Designing a minibinder against a nuclease

The target is a nuclease, or possibly one domain of it: MELQRFVYAATVKRVVDGDTADLVVDLGFHTSQEMRVRLLGINAPETYGVPHDSDEYQAGKRAADYLRERVEGKEVVLRTEKDRTGKYGRYLATLYLGETDVNEELVEKGLVKRATY

The starting binder is a helical protein of 94 residues: GFSFFKALEAAEEAGASKEELDKVEAKLEQIQNRALVERLMKKLEVLAKEAKSPEQRKGFEALYRQLATIRKEGKIDPLDLMEIANQMRIVYMQ

Folding the sequences together gives this model.
């Protein structure tokens, strides 16, 4: 079964962690939708509820800090997947800054690992 | 007005577990989505009234009916709302 994909303009309001961001999607007509998305195809090291002096926390912080500096406050193109109710229970998205696939950039920088859903 | 992000951030600051945040997020999403359906339907009423042609008016009226159907669903998918908004832009540009 083919997944439906949608492409939308959005502003990154807040980077939550290395694979999760809060977006304001412009719907036009003075209307917007706030949406928390998970970056498709990657897993960042965990920071929530993890000791701050751990290697995992520090790696997750590096990923989140990079992503925040890269995209927070900026306009991105959001490509979403219709099947958001997979085993992770969130909207899955690829973020594009210009023509750059940010999800892939994080992998290429060694900040996150590839994942499958 | 209601802010999904402010409500979710408040739960995070209160020390909610990851599991609790997921449940809160789902509830808040539906609150926002239902409010958005009502707002888009009101916008479509105005757009249809101000339509430049009968074809454009029919386009807006069809989208209004699609939202009315979505409103009846037990769980509203925000991606459906985003697609409706995209179609509103397309009809508007006709």
């Amino acid at each position: 079964m083919e997944l439906q994909r949608f492409v939308y303009a959005a502003t990154v309001k807040r980077v939550v962690d290395g694979d999760t961001a809060d977006l304001v999607v412009d719907l036009g007509f003075h209307t917007s939708q706030e949406m928390r998305v998970r970056l498709l195809g990657i897993n960042a090291p965990e920071t929530y509820g993890v000791p701050h002096d751990s290697d995992e926390y520090q790696a997750g912080k590096r990923a989140a800090d990079y992503l925040r500096e890269r995209v927070e406050g900026k306009e991105v193109v959001l490509r979403t997947e219709k099947d958001r109710t997979g085993k992770y229970g969130r909207y899955l998205a690829t973020l594009y800054l210009g023509e750059t696939d940010v999800n892939e950039e994080l992998v290429e920088k060694g900040l996150v690992k590839r994942a499958t859903y | 007005g209601f802010s999904f992000f402010k409500a979710l951030e408040a739960a995070e600051e209160a020390g909610a577990s990851k599991e609790e945040l997921d449940k809160v997020e789902a509830k808040l999403e539906q609150i926002q989505n239902r409010a958005l359906v009502e707002r888009l339907m009101k916008k479509l009423e105005v757009l249809a009234k101000e339509a430049k042609s009968p074809e454009q008016r029919k386009g807006f009226e069809a989208l209004y009916r699609q939202l009315a159907t979505i409103r009846k669903e037990g769980k509203i998918d925000p991606l459906d709302l985003m697609e409706i908004a995209n179609q509103m832009r397309i009809v508007y540009m006709q």

The site spans several target strands and their neighboring loops. It offers hydrophobic side chains such as Y8, L27, F29, M35 and Y91, alongside polar and charged ones such as R14, Q33, E34, R36 and K82. The binder meets it mainly with its first, second and fourth helices.

All structures and binding outcomes here are computer predictions, not measurements. Each round applies two mutations to the template, meaning the best design so far, and compares the result with it. Mutations are always in the binder.

Should F5L with P78A be considered a downgrade from the starting design? No, it is a predicted upgrade. On the first helix, binder L5 gives up the phenylalanine's contacts with target L23 and M35 but still rests against K13, D22 and E34, keeping its backbone hydrogen bond to E34. On the fourth helix, binder A78 gains a backbone hydrogen bond to target Y91, perhaps because alanine has the amide hydrogen that proline lacks. Either mutation could be responsible, and both enter the template.

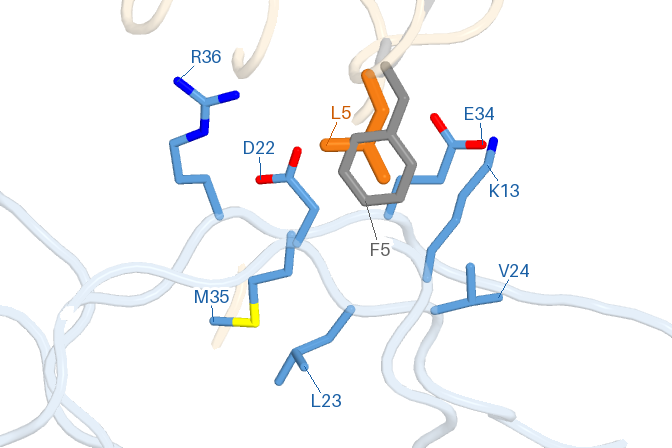
F5L near target K13, D22, E34 and M35, with the old side chain gray, the new one orange and target residues blue. The close-ups each come from a single predicted structure, whose polar contacts are dashed; some don't hold up in repeat predictions, and the text doesn't count them.

Does E12D with N33K raise, lower or preserve binding? It lowers predicted binding sharply. Binder E12, on the first helix, forms salt bridges with target R14 and R36. Aspartate has the same charge but makes no stable contact, suggesting that reach matters. Binder K33 loses the asparagine's hydrogen bond to target Q33, and the backbone bonds from binder F4 and L5 to target E34 also disappear. The template stays.

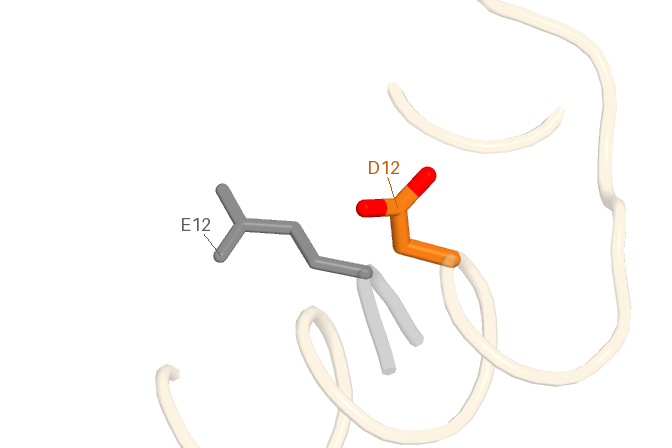
E12D, with the old binder overlaid on the new pose and no target residue near enough to draw.

Could L47F with D77Y cost the binder some of its grip? No, the modelled grip stays about as before. Binder F47, on the second helix, lies against target F29 just as leucine does. In a binder loop, Y77 trades a salt bridge to target R84 and a hydrogen bond to Y91 for packing against K82 and R84. Both positions seem to tolerate a ring, but neither mutation is kept.

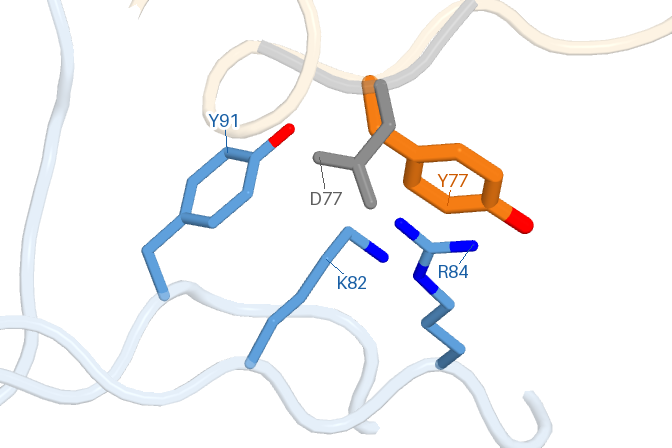
D77Y beside target K82, R84 and Y91.

Is E25D with L47V affinity-enhancing, affinity-reducing or affinity-neutral? Affinity-reducing, by prediction. Both mutations shorten side chains on the second helix. Binder E25 rests against target R36, whereas D25 only grazes R36 and R90. Binder V47 loses touch with target F29, which both leucine and phenylalanine reach, so this position may need a larger hydrophobic group. The pair is dropped.

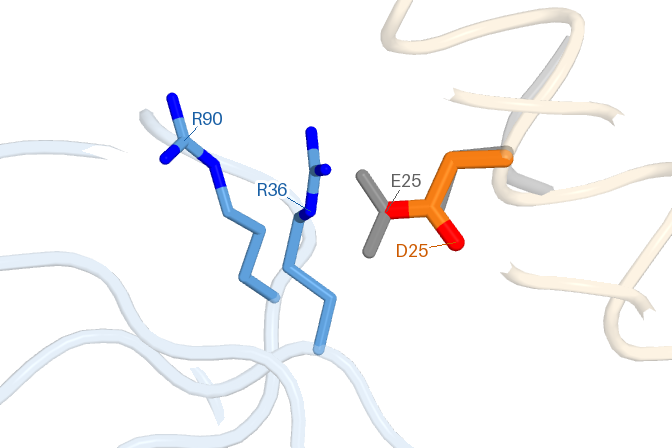
E25D near target R36 and R90.

Is N33Q with L81M a step down from the template? No, it is essentially a lateral move in the model. Binder Q33 loses the hydrogen bond to target Q33, while position 81 on the fourth helix stays at the fringe of the interface. Elsewhere, binder D22 and E25 gain salt bridges to target R38 as binder D77 loses its polar contacts. These changes may offset one another, and the template stands.

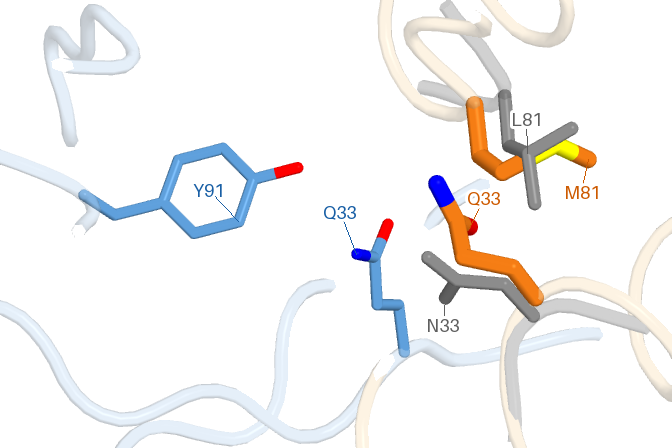
N33Q and L81M near target Q33 and Y91.

Does L5K with E25P strengthen, weaken or preserve binding? Predicted binding is much weaker. Neither new residue holds a stable contact, the pose shifts, and binder S3 and F4 let go of target E34. Lysine brings a positive charge to where leucine lies against target K13, and proline tends to disrupt a helix, so either could be the cause. Both are discarded.

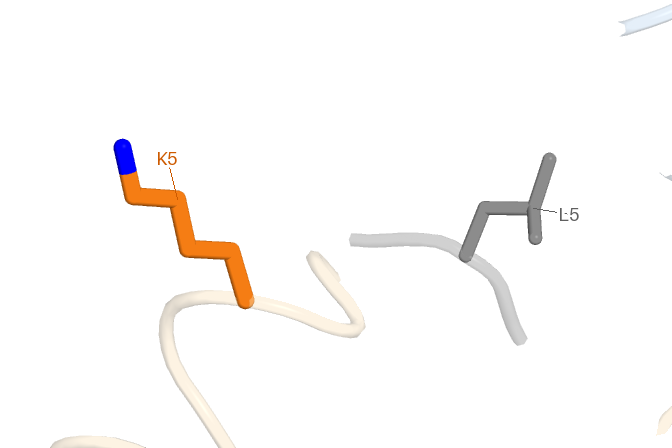
L5K, with the old binder overlaid on the new pose and no target residue within drawing range.

Could F4H with E29Q loosen the binder's hold? Yes, the predicted hold loosens. Binder F4 packs against target E34 and M35 and bonds to E34 through its backbone. The more polar histidine keeps none of this, and its neighbors S3 and L5 lose their bonds to E34 too. On the second helix, binder Q29 gives up a salt bridge to target K82 and a hydrogen bond to Y91, though it gains one to the E34 backbone. The template is unchanged.

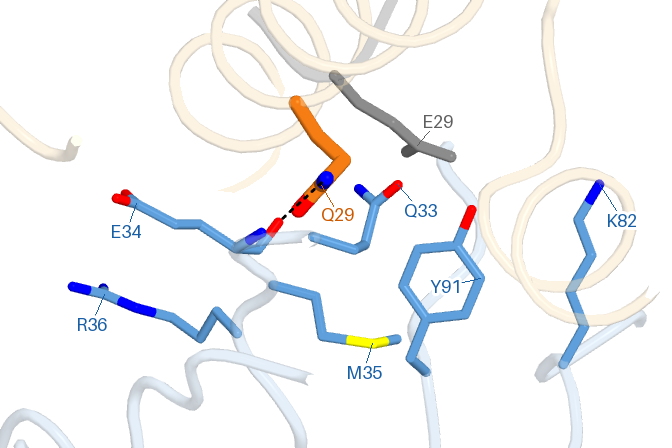
E29Q among target E34, M35, K82 and Y91.

How should E12K with L79F be classed: enhancing, reducing or neutral for affinity? The prediction is affinity-reducing. Reversing the charge at binder position 12 removes the salt bridges to target R14 and R36, leaving lysine against Y48. On the fourth helix, binder L79 nestles among target F6, T80, E81, K82 and Y91. Phenylalanine makes only glancing contacts, perhaps because its rigid ring fits poorly. Neither is carried forward.

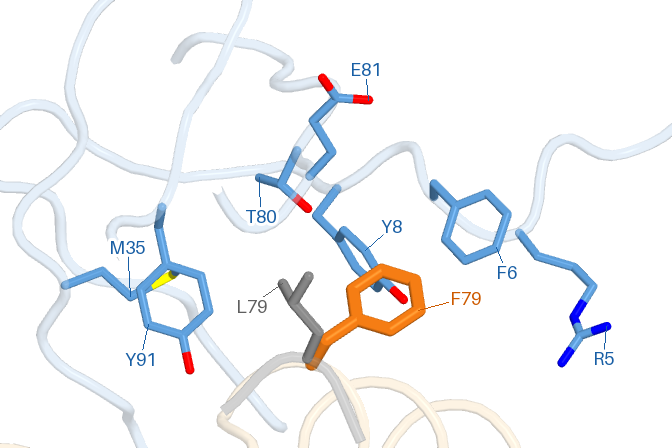
L79F near target F6, Y8, T80 and Y91.

Would L5F with L81Q count as a downgrade? No, the two designs are predicted to be about level. Restoring binder F5 recovers the contacts with target L23 and M35. Binder Q81 adds hydrogen bonds to target Q33 and Y91, while binder E29 loses its hold on Y91. Position 5 appears to accept either hydrophobic residue, and added contacts need not bring a net gain. The template keeps L5 and L81.

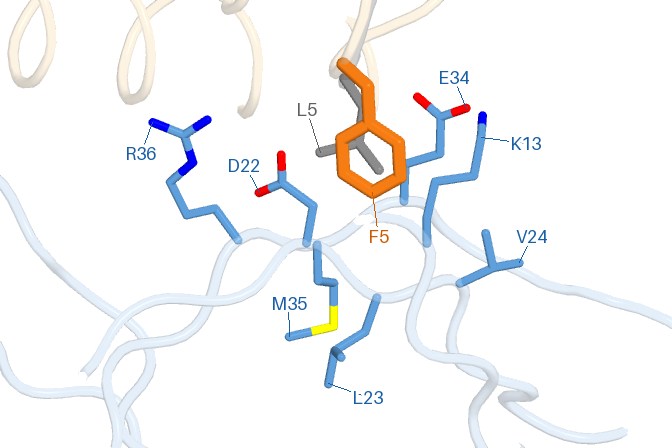
L5F beside target K13, D22, L23, E34 and M35.

What does L5K with L40N do to binding: raise it, lower it or preserve it? It lowers it greatly in the model. Binder K5 sits close to target R14, like charge against like, and binder S3 and F4 again lose target E34. Binder position 40, on the second helix, only brushes target T31 before and after. Two large drops with different partner mutations point to K5 as the likely cause, although it is never tested alone. The pair is set aside.

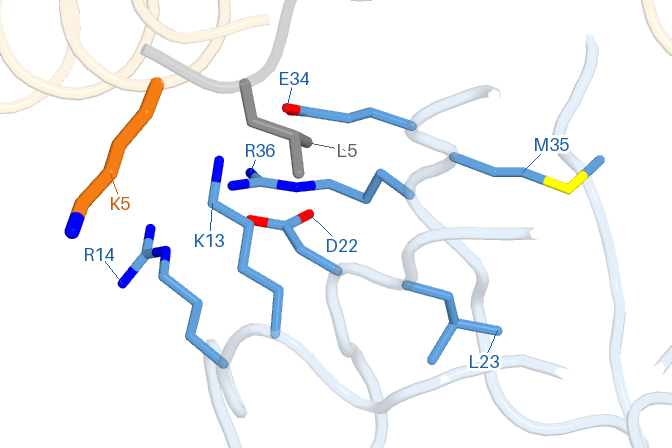
L5K near target K13, R14, D22 and E34.

Might Q32S with N86Q cost the binder some grip? No, the predicted grip tightens. On the second helix, binder S32 hydrogen bonds to target Q33, replacing the glutamine's bond to the E34 backbone. Nearby, binder R39 gains bonds to target S32 and Q33. On the fourth helix, binder N86 has no stable contact in the template, but the longer glutamine bonds to the backbone of target Q4 and V7 and packs against Y8. Both sites plausibly contribute, and the pair joins the template.

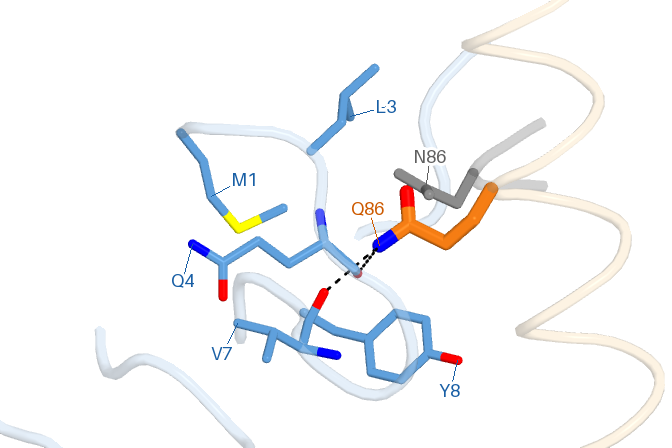
N86Q beside target Q4, V7 and Y8.

Is E29L with A78Y enhancing, reducing or neutral for affinity? It is expected to reduce affinity. Binder L29 packs against target Y91, which E29 hardly reaches in this template. Binder Y78 also lies against Y91 but lacks the alanine's backbone hydrogen bond. Tyrosine has an amide hydrogen too, so its bulk may be what disturbs the geometry. Neither mutation is retained.

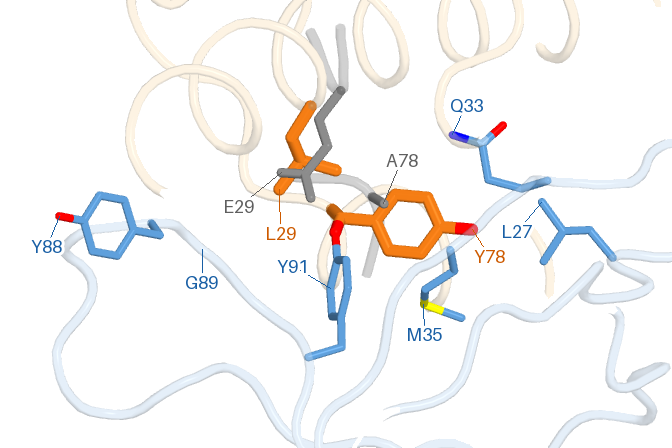
A78Y and E29L near target Q33, M35 and Y91.

Should D80Q with M82I be seen as a downgrade? Yes, a predicted downgrade. On the fourth helix, neutral Q80 loses the salt bridge to target K82, and binder D77 loses its own bridge to that lysine. Binder I82 keeps the methionine's packing against target Y8, L27 and M35 and adds a backbone bond to Y8. The lost charge pairing is the more visible explanation, though a branched side chain might also fit less well. The template stays.

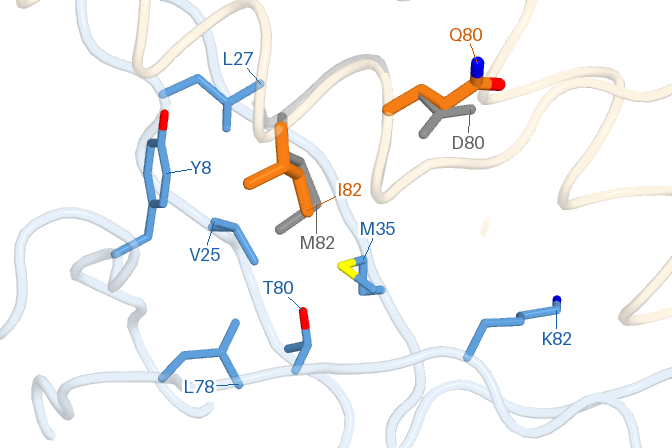
M82I and D80Q near target Y8, L27, M35 and K82.

Does binding rise, fall or hold with E29D and L36A? It falls, according to the model. Binder D29 gains a hydrogen bond and packing with target Y91. Further along the second helix, binder L36 covers target L27 and Q33, whereas alanine scarcely reaches Q33, and binder R39 loses its bond to Q33 as well. The lost hydrophobic cover may outweigh the new bond. Both mutations are dropped.

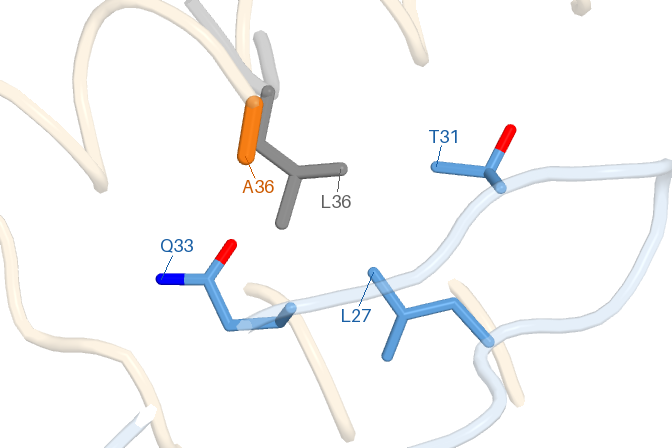
L36A near target L27, T31 and Q33.

Could E25A with E83R weaken the grip? Yes, the computed grip slackens. Binder A25 gives up only a marginal contact with target R36. Binder E83, on the fourth helix, has more to lose: a salt bridge to target R5 and hydrogen bonds to Y8 and the F6 backbone. Arginine keeps none of them, which suggests that this spot suits an acid. The pair is not kept.

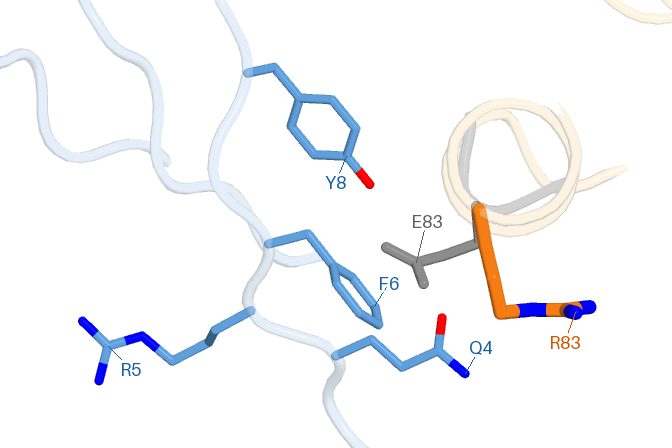
E83R near target Q4, R5, F6 and Y8.

Where does L79V with M93L belong: affinity-enhancing, affinity-reducing or affinity-neutral? Affinity-neutral, as modelled. Binder V79 still packs against target K82 and Y91 and exchanges T80 for F6, so a smaller aliphatic residue seems to fit. Near the binder's C-terminus, L93 loses the methionine's contact with target L3 at little apparent cost. The template is unchanged.

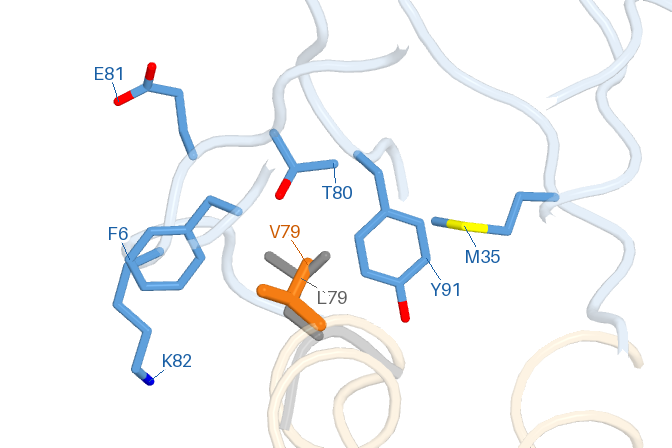
L79V among target F6, T80, K82 and Y91.

Is K18E with I90Q a downgrade from the template? No, the prediction is much the same. On the second helix, binder K18 pairs with target E46 and leans on Y48, while E18 pairs with target R90 instead. With both charges nearby, either sign apparently finds a partner. Binder Q90 loses only a faint contact with target L3. Neither mutation is adopted.

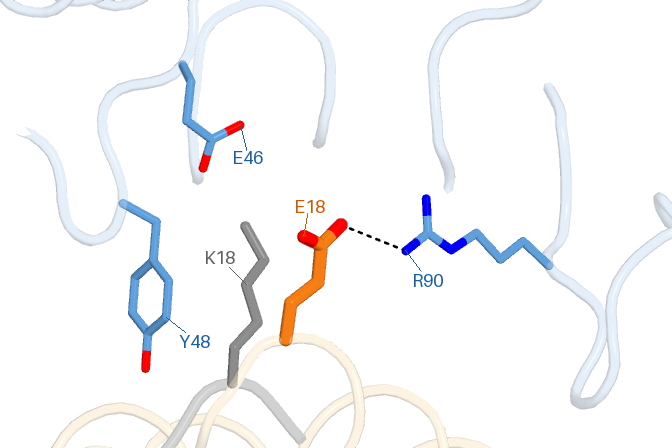
K18E near target E46, Y48 and R90.

The best design carries F5L, P78A, Q32S and N86Q. It is predicted to bind far better than the starting design, with a confidently modelled interface: GFSFLKALEAAEEAGASKEELDKVEAKLEQISNRALVERLMKKLEVLAKEAKSPEQRKGFEALYRQLATIRKEGKIDALDLMEIAQQMRIVYMQ

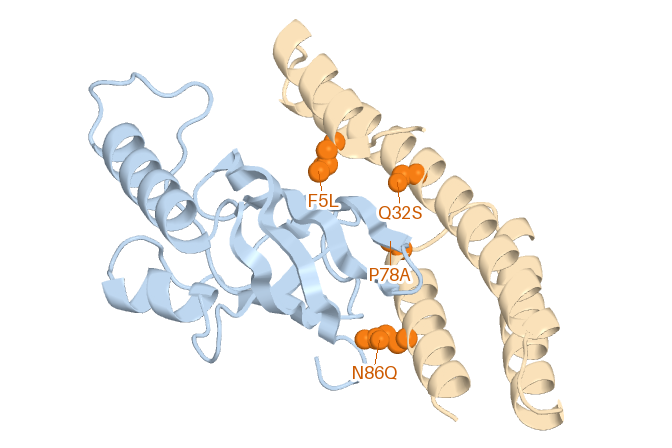
The final complex, with the target pale blue, the binder pale orange and side chains that differ from the start as orange spheres.

What does this target want from a binder? Because mutations come in pairs, each preference is an inference. On the first helix, the predictions favor phenylalanine at binder position 4 and leucine or phenylalanine at 5, with their backbone bonded to target E34, plus glutamate at 12 to reach target R14 and R36. On the second helix, they favor serine at 32 for target Q33, leucine at 36 over target L27, and leucine or phenylalanine at 47 against target F29.

On the fourth helix, the predictions favor alanine at binder position 78 and leucine or valine at 79 beside target Y91, with methionine at 82 against target Y8, L27 and M35. Acids at binder positions 80 and 83 pair with target K82 and R5, and glutamine at 86 reaches the target backbone. Binder positions 18, 77, 81, 90 and 93 look more forgiving.

The predictions argue against positive charge at binder positions 5, 12 and 83, histidine at 4, proline within the second helix, aromatic rings at 78 and 79, and side chains too short to reach their partners at 12, 36 and 47.